# Substitutions in a minibinder against an Acinetobacter LprI domain protein

The target was the lysozyme inhibitor LprI N-terminal domain-containing protein from Acinetobacter.

Target sequence: MIYRFTLTLCSIVLSSGLSTQSFAEPSTQKLTQEQYDQCIQTYTDQVNETKHILDEAHSTITAIEQHQAFCSRLDAYQAIARISIENLELNTANMMLMIANNFLDRQKQSIEQSGMTLERFCSIKK

Starting binder sequence: MKKKKTDEELEKEIEELLKELGELIKEAKDDPKKRKKLEKAYKEVKEFIKKNPKKLKRIVFILKELIELFKF

Folding the sequences together gives this model.
Amino acid sequence: MIYRFTLTLCSIVLSSGLSTQSFAEPSTQKLTQEQYDQCIQTYTDQVNETKHILDEAHSTITAIEQHQAFCSRLDAYQAIARISIENLELNTANMMLMIANNFLDRQKQSIEQSGMTLERFCSIKK
Amino acid sequence: MKKKKTDEELEKEIEELLKELGELIKEAKDDPKKRKKLEKAYKEVKEFIKKNPKKLKRIVFILKELIELFKF
């Protein structure tokens, strides 16, 4: 419930928060520092929620749960990278982009070594 | 189910993580490119903490990710 509400709010905030910035590229969404911080918090919370599933070695966690958690983490880092590169002037945006790209590059390399793509791996849901 | 962490626990963790990040900077003396990137990130985190002292969970997240990024 909470993470669903939070994800929806961040998407809505991005759409409504840019109504006053009609000067630049329409595909680029400029956020205020406060809006950016809220969205980053949403996505980092999403990452943190996956840690007990993906980062703990012992568990009765199913393969379906692991797949869902991995793709949720992937989605969160993709969102972090997107809003950060669109708002590089904001505080911490360069750092968050570097962190997100490092994660995404490492996962892409790992998945591609097994002969699959991240897009295909996460588009298959149960 | 809510998981509660006290602000004191998070602040303590932040202090430990900042100390660890500082050690990585010292260890990077022989790699000027890595040292410059790490010092820039450290400065940016310190500025973020000054502007946002109550965002403890995000500070912890950033510090942990930076340490993992630069630990080799």
């Amino acid at each position: 419930m909470i993470y669903r509400f939070t994800l929806t709010l961040c998407s809505i905030v991005l759409s409504s928060g840019l109504s006053t910035q009609s000067f630049a590229e329409p595909s680029t969404q400029k956020l205020t520092q406060e809006q950016y911080d809220q969205c980053i918090q949403t996505y980092t919370d999403q990452v943190n929620e996956t840690k007990h599933i993906l980062d703990e070695a012992h568990s009765t966690i199913t393969a379906i749960e692991q797949h869902q958690a991995f793709c949720s983490r992937l989605d969160a880092y993709q969102a972090i990278a997107r809003i950060s590169i669109e708002n590089l002037e904001l505080n911490t945006a360069n750092m968050m982009l570097m962190i997100a790209n490092n994660f995404l590059d490492r996962q892409k390399q790992s998945i591609e070594q097994s002969g699959m793509t991240l897009e295909r791996f996460c588009s298959i849901k149960k | 189910m809510k998981k509660k962490k006290t602000d004191e626990e998070l602040e303590k963790e932040i202090e430990e993580l900042l100390k660890e990040l500082g050690e990585l900077i010292k260890e990077a003396k022989d790699d000027p490119k890595k040292r410059k990137k790490l010092e820039k990130a450290y400065k940016e985190v310190k500025e973020f903490i000054k502007k946002n002292p109550k965002k403890l969970k995000r500070i912890v997240f950033i510090l942990k990710e930076l340490i993992e990024l630069f630990k080799f």

All structures and binding effects described here were predicted, and none was measured.

## Helix 3 and the adjoining face of helix 2

Round 1 tested L69Y, which on this prediction would leave binding about the same. On binder helix 3, Leu69 had rested against target Met98 and Asn102, whereas tyrosine only grazed target Arg106. The larger ring apparently offered no advantage, and the starting design remained the running best.

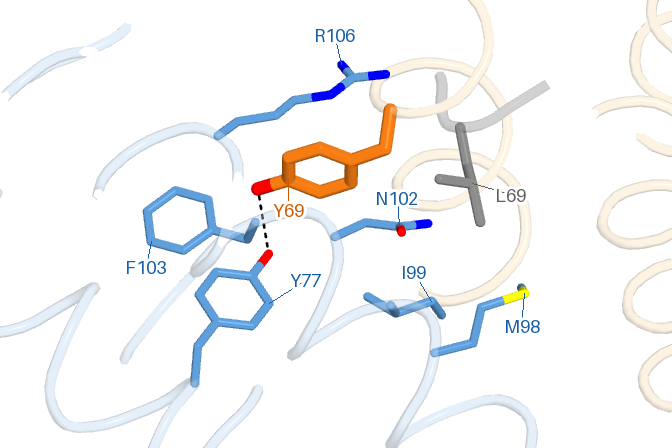
L69Y near target Met98, Asn102 and Arg106, with the old side chain gray, the new one orange and target residues blue. These views use one predicted model apiece and draw its polar contacts as dashes; the text follows the consensus of the predictions, so the two can differ.

With E65Q, L69N and F70L in round 2, engagement with the target likely weakened, and the binder could not be placed reliably. Binder Glu65 had hydrogen-bonded to target Tyr77 and touched Ile99, while binder Phe70 had no consistent contact. Removing the charge at position 65 or the nonpolar surface at 69 may have contributed.

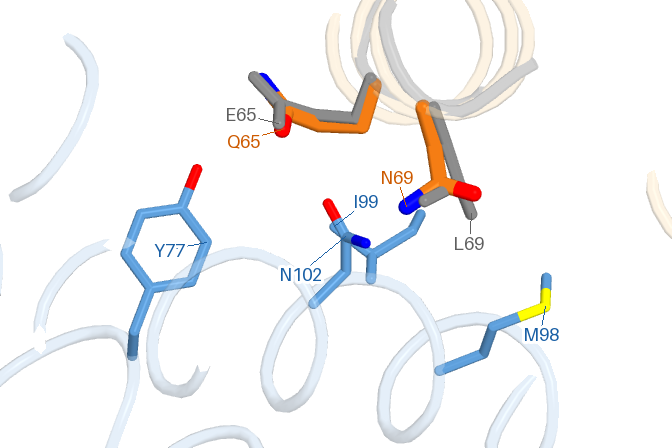
L69N and E65Q overlaid on the earlier pose, beside target Tyr77, Met98, Ile99 and Asn102.

Round 3 combined E47D, F48Y and R58K, and the upshot was weaker predicted binding, with an uncertain pose. Binder Arg58 had formed a salt bridge with target Asp37 and hydrogen bonds to its backbone and to Thr92. Lysine keeps the charge but bridges fewer partners. However, binder Phe48, which lay against target Thr92, also changed, as did the noncontacting Glu47.

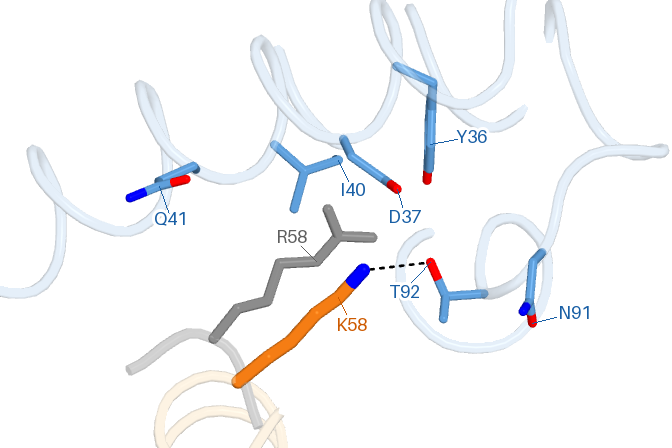
R58K beside target Asp37, Ile40 and Thr92.

In round 4, F48A alone moved predicted binding upward and was carried forward. Alanine gave up the ring's contact with target Thr92 and only brushed Met95. Binder Asn52, however, gained packing and a hydrogen bond with target Asn91, and binder Arg58 settled against target Thr92. Removing bulk plausibly let this region seat better, although binder Leu66 and Leu69 lost contact with target Met95 and Met98, respectively.

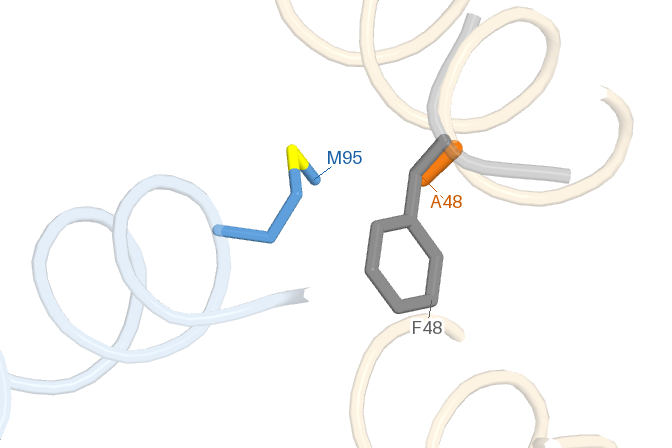
F48A near target Met95, with the old binder overlaid on the new pose.

## The central hydrophobic patch and outlying helix 1

For A48V, F61M, L66I and L69H in round 5, modelled binding strength seemed far lower than for the running best. No dependable pose emerged. Binder Phe61 had nestled among target Thr44, Val47, Asn48, Tyr77 and Met96, a site that flexible methionine may fill poorly. The other substitutions also altered residues facing the target, so the cause remained unresolved.

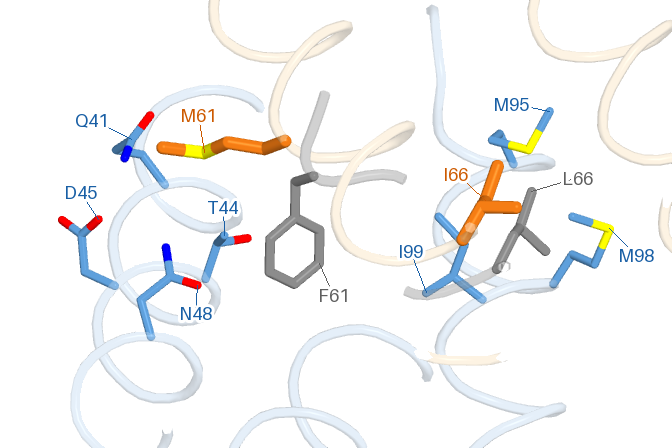
F61M and L66I with target Thr44, Asn48, Met95, Met98 and Ile99.

The I14A variant of round 6 was predicted to be about as good a binder as the running best and was not kept. Neither side chain at this helix 1 position made consistent contact with the target. Binder Arg58 regained a hydrogen bond to the backbone of target Asp37, without evident benefit.

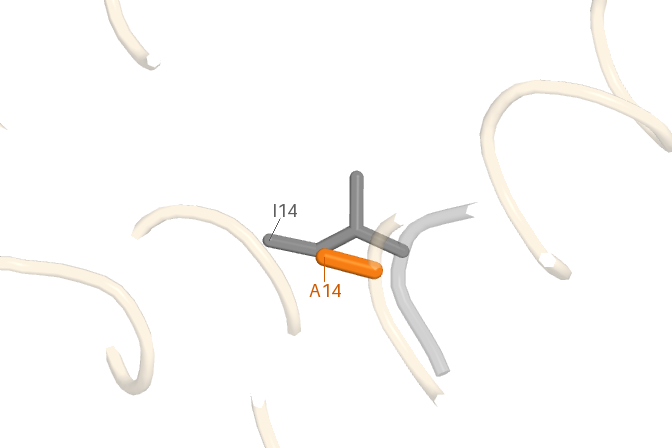
I14A, with no target residue close enough to be drawn.

Round 7 tested F61H, which by this calculation would make binding far weaker. The binder no longer had a well-defined placement. Histidine is aromatic but smaller and more polar than phenylalanine, so this isolated substitution suggested that the patch around target Val47, Tyr77 and Met96 prefers a large nonpolar ring.

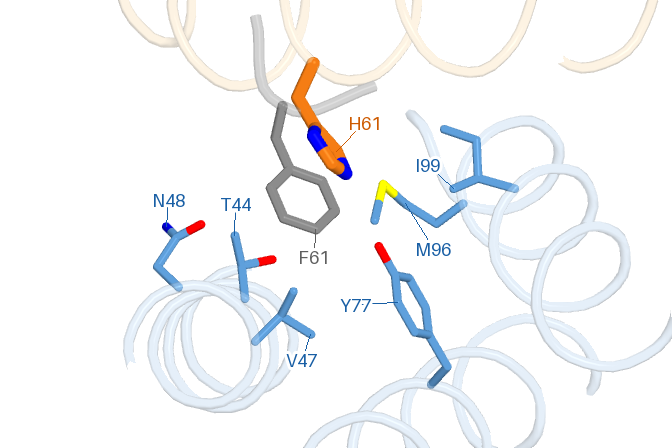
F61H among target Thr44, Val47, Asn48, Tyr77, Met96 and Ile99.

## The loop and the two ends of helix 3

With K55E, R58A and L69Y in round 8, engagement likely remained steady, and the running best was unchanged. Binder Lys55 and Arg58 had both formed salt bridges with target Asp37. Glutamate now put a like charge beside it, and alanine scarcely reached target Met96, while binder Tyr69 lay against target Asn102 and Arg106. The contacts did not explain why losing both salt bridges was tolerated.

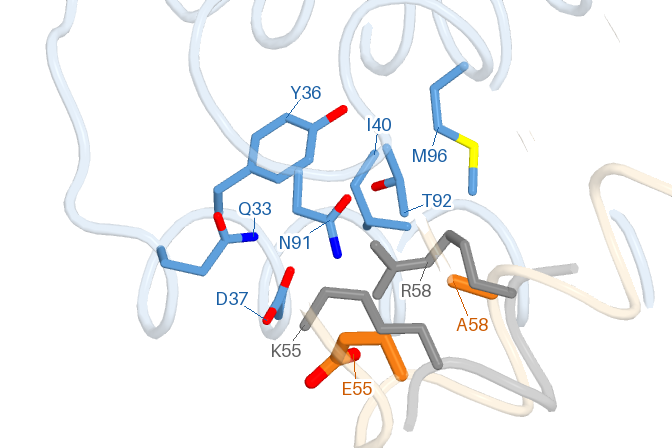
R58A and K55E near target Asp37, Ile40, Thr92 and Met96.

Round 9 introduced A28V, R35Q and L69I, and the result was better predicted binding, so all three were carried forward. Binder Leu69 had touched target Asn102 and Phe103, with a backbone hydrogen bond to Arg106. Isoleucine instead met target Ile99 and Asn102, possibly a better nonpolar fit. Binder Lys55 and Arg58 also added contacts with target Asp37. Binder positions 28 and 35 stayed off the interface, but indirect contributions could not be excluded.

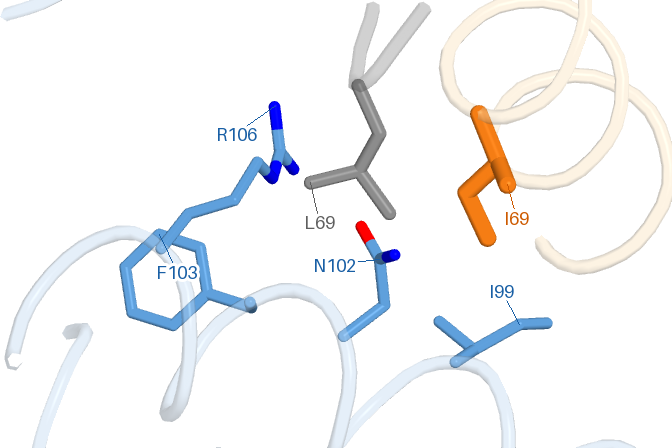
L69I beside target Ile99, Asn102, Phe103 and Arg106.

## Around target Met95, Tyr77 and Asp37

In round 10, A41R, E44Q, N52P and E65P sent predicted binding sharply downward, leaving no reliable pose. The prolines removed the side chains that had hydrogen-bonded to target Asn91 and Tyr77, and Pro65 may also have distorted binder helix 3. Binder Glu44 had leaned on target Met95, which binder Ala41 just reached, so arginine might have crowded that spot.

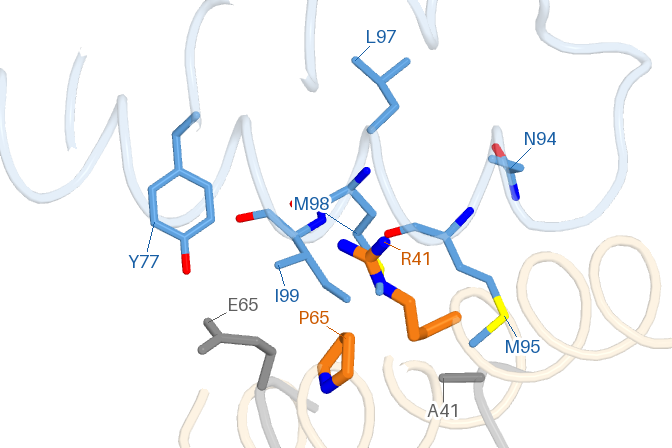
E65P and A41R overlaid on the earlier pose, near target Tyr77, Met95, Met98 and Ile99.

For N52D, R58W and F61I in round 11, computed binding strength appeared far below that of the running best. The complex was poorly defined. Tryptophan could not reproduce the salt bridge from binder Arg58 to target Asp37, and isoleucine lacked the broad ring of binder Phe61. Aspartate also replaced the neutral partner of target Asn91 with a charge. Any of these could have mattered.

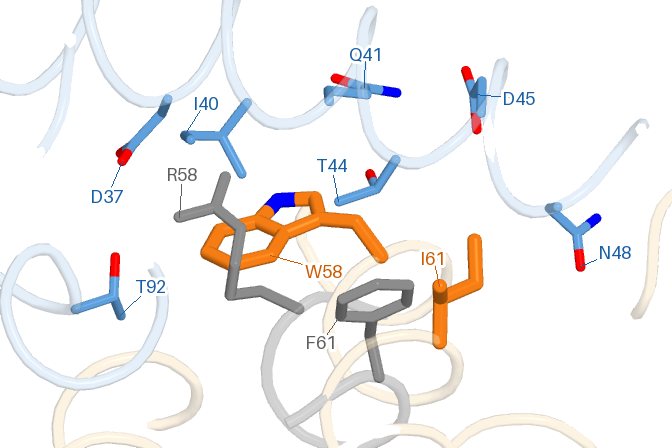
R58W and F61I with target Asp37, Ile40, Thr44, Asn48 and Thr92.

The round 12 variant, carrying A48S, R58T and E65I, was predicted to be a much worse binder than the running best. Its placement was uncertain. Binder Ala48 had only skimmed target Thr92, whereas the other replaced residues had bonded to target Asp37 and Tyr77. Since losing binder Arg58 was tolerated in round 8, the change at Glu65 was a plausible but unproven cause.

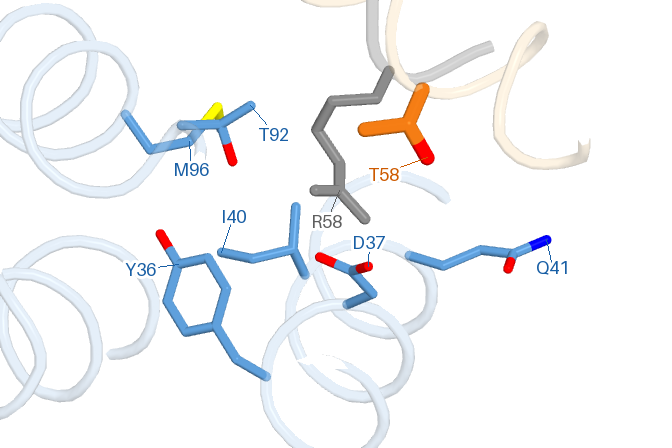
R58T near target Asp37, Ile40, Thr92 and Met96.

Round 13 tested E44I, K55N, E65L and I69W, which on this prediction would weaken binding greatly. No convincing pose was found. The substitutions removed the charge that binder Lys55 had paired with target Asp37 and again took away the hydrogen-bond partner of target Tyr77. Tryptophan may also have been too bulky beside target Ile99 and Asn102.

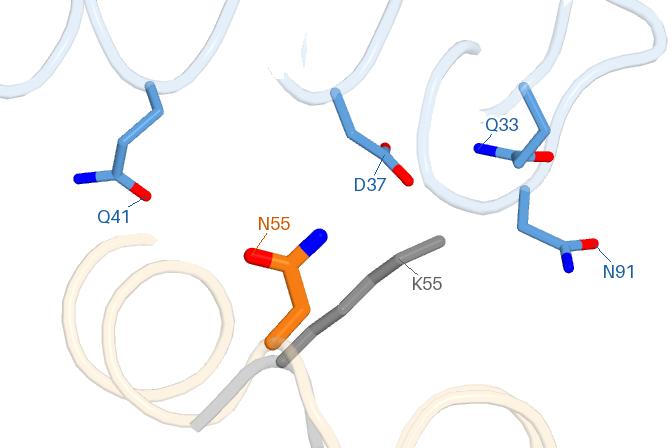
K55N overlaid on the earlier pose, near target Gln33, Asp37, Gln41 and Asn91.

With M1S, E44Q, V45I and I62L in round 14, engagement likely strengthened, and the variant became the running best. Binder Gln44 and Ile45 lay against target Met95, as their predecessors had, and position 1 stayed off the interface. Binder Leu62 kept the contacts with target Met95, Met96 and Ile99 but not Thr92, while binder Phe61 now also reached target Ile99. These conservative changes may have refined the nonpolar fit, though none was tested alone.

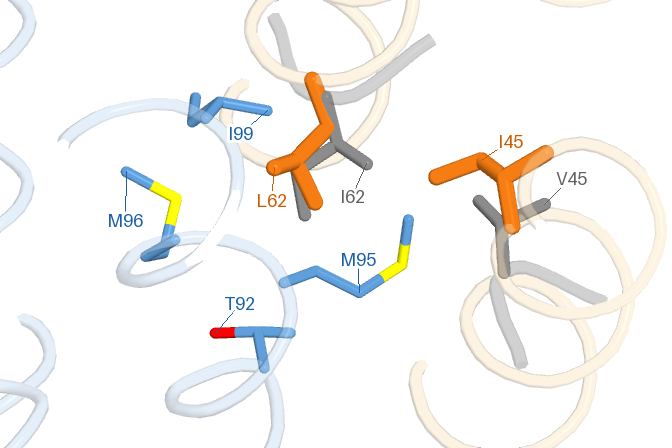
I62L and V45I beside target Thr92, Met95, Met96 and Ile99.

## Around target Thr92 and Lys51

Round 15 combined A48F, R58I and L66I, and the net effect was poorer predicted binding. Binder Ile58 touched target Ile40 and Gln41 without arginine's polar bonds, while binder Ile66 reached target Ile99 as well as Met95. Binder Phe48 returned to target Thr92, binder Asn52 lost its hold on target Asn91, and binder Phe61 parted from target Asn48. The restored ring may have undone the gain of round 4.

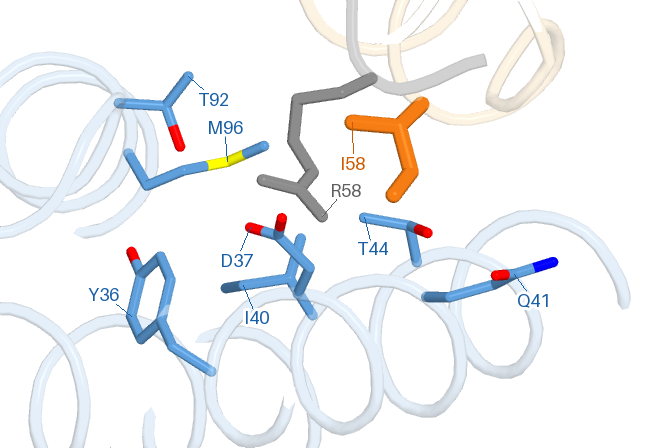
R58I near target Asp37, Ile40, Gln41 and Thr92.

In round 16, A48F, K64E and F72P moved predicted binding steeply downward. Binder Glu64 formed a salt bridge with target Lys51, which the original lysine had hardly touched, and position 72 made no consistent contact before or after. With binder Phe48 back against target Thr92, binder Asn52 again separated from target Asn91, and binder Arg58 lost packing against target Asp37. This recurrence implicated bulk at position 48, although the contacts did not explain the size of the drop.

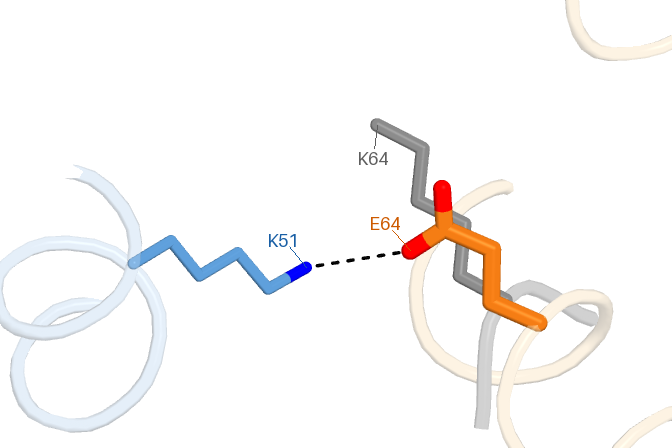
K64E beside target Lys51.

## What the predictions favored

The best design overall came from round 14 and was predicted to bind far better than the starting design. It carried M1S, A28V, R35Q, E44Q, V45I, F48A, I62L and L69I, and its interface was modelled with confidence.

Final binder sequence: SKKKKTDEELEKEIEELLKELGELIKEVKDDPKKQKKLEKAYKQIKEAIKKNPKKLKRIVFLLKELIEIFKF

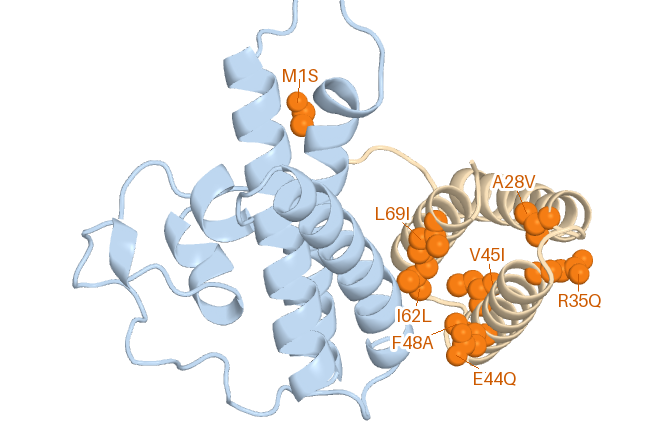
The final complex, with the target pale blue, the binder pale orange and side chains that differ from the start as orange spheres.

The predictions favored a nonpolar center built on binder Phe61, set against target Val47, Tyr77 and Met96. Around it, the binder's aliphatic Ile45, Leu62, Leu66 and Ile69, together with Gln44, covered the target helix bearing Met95, Ile99 and Asn102. A small alanine was favored at binder position 48, apparently because it let binder Asn52 hydrogen-bond to target Asn91.

Among the polar contacts, binder Glu65 paired with target Tyr77, and every variant replacing it fared worse, though always alongside other substitutions. The binder's positive Lys55 and Arg58 complemented target Asp37, but one variant lost both without a predicted penalty.

The predictions argued most directly against histidine at binder position 61 and phenylalanine at 48. Less directly, they discouraged other replacements of Phe61 and the loss of glutamate at 65. They also gave no grounds for trading the fit around target Asn91 and Thr92 for an extra salt bridge elsewhere.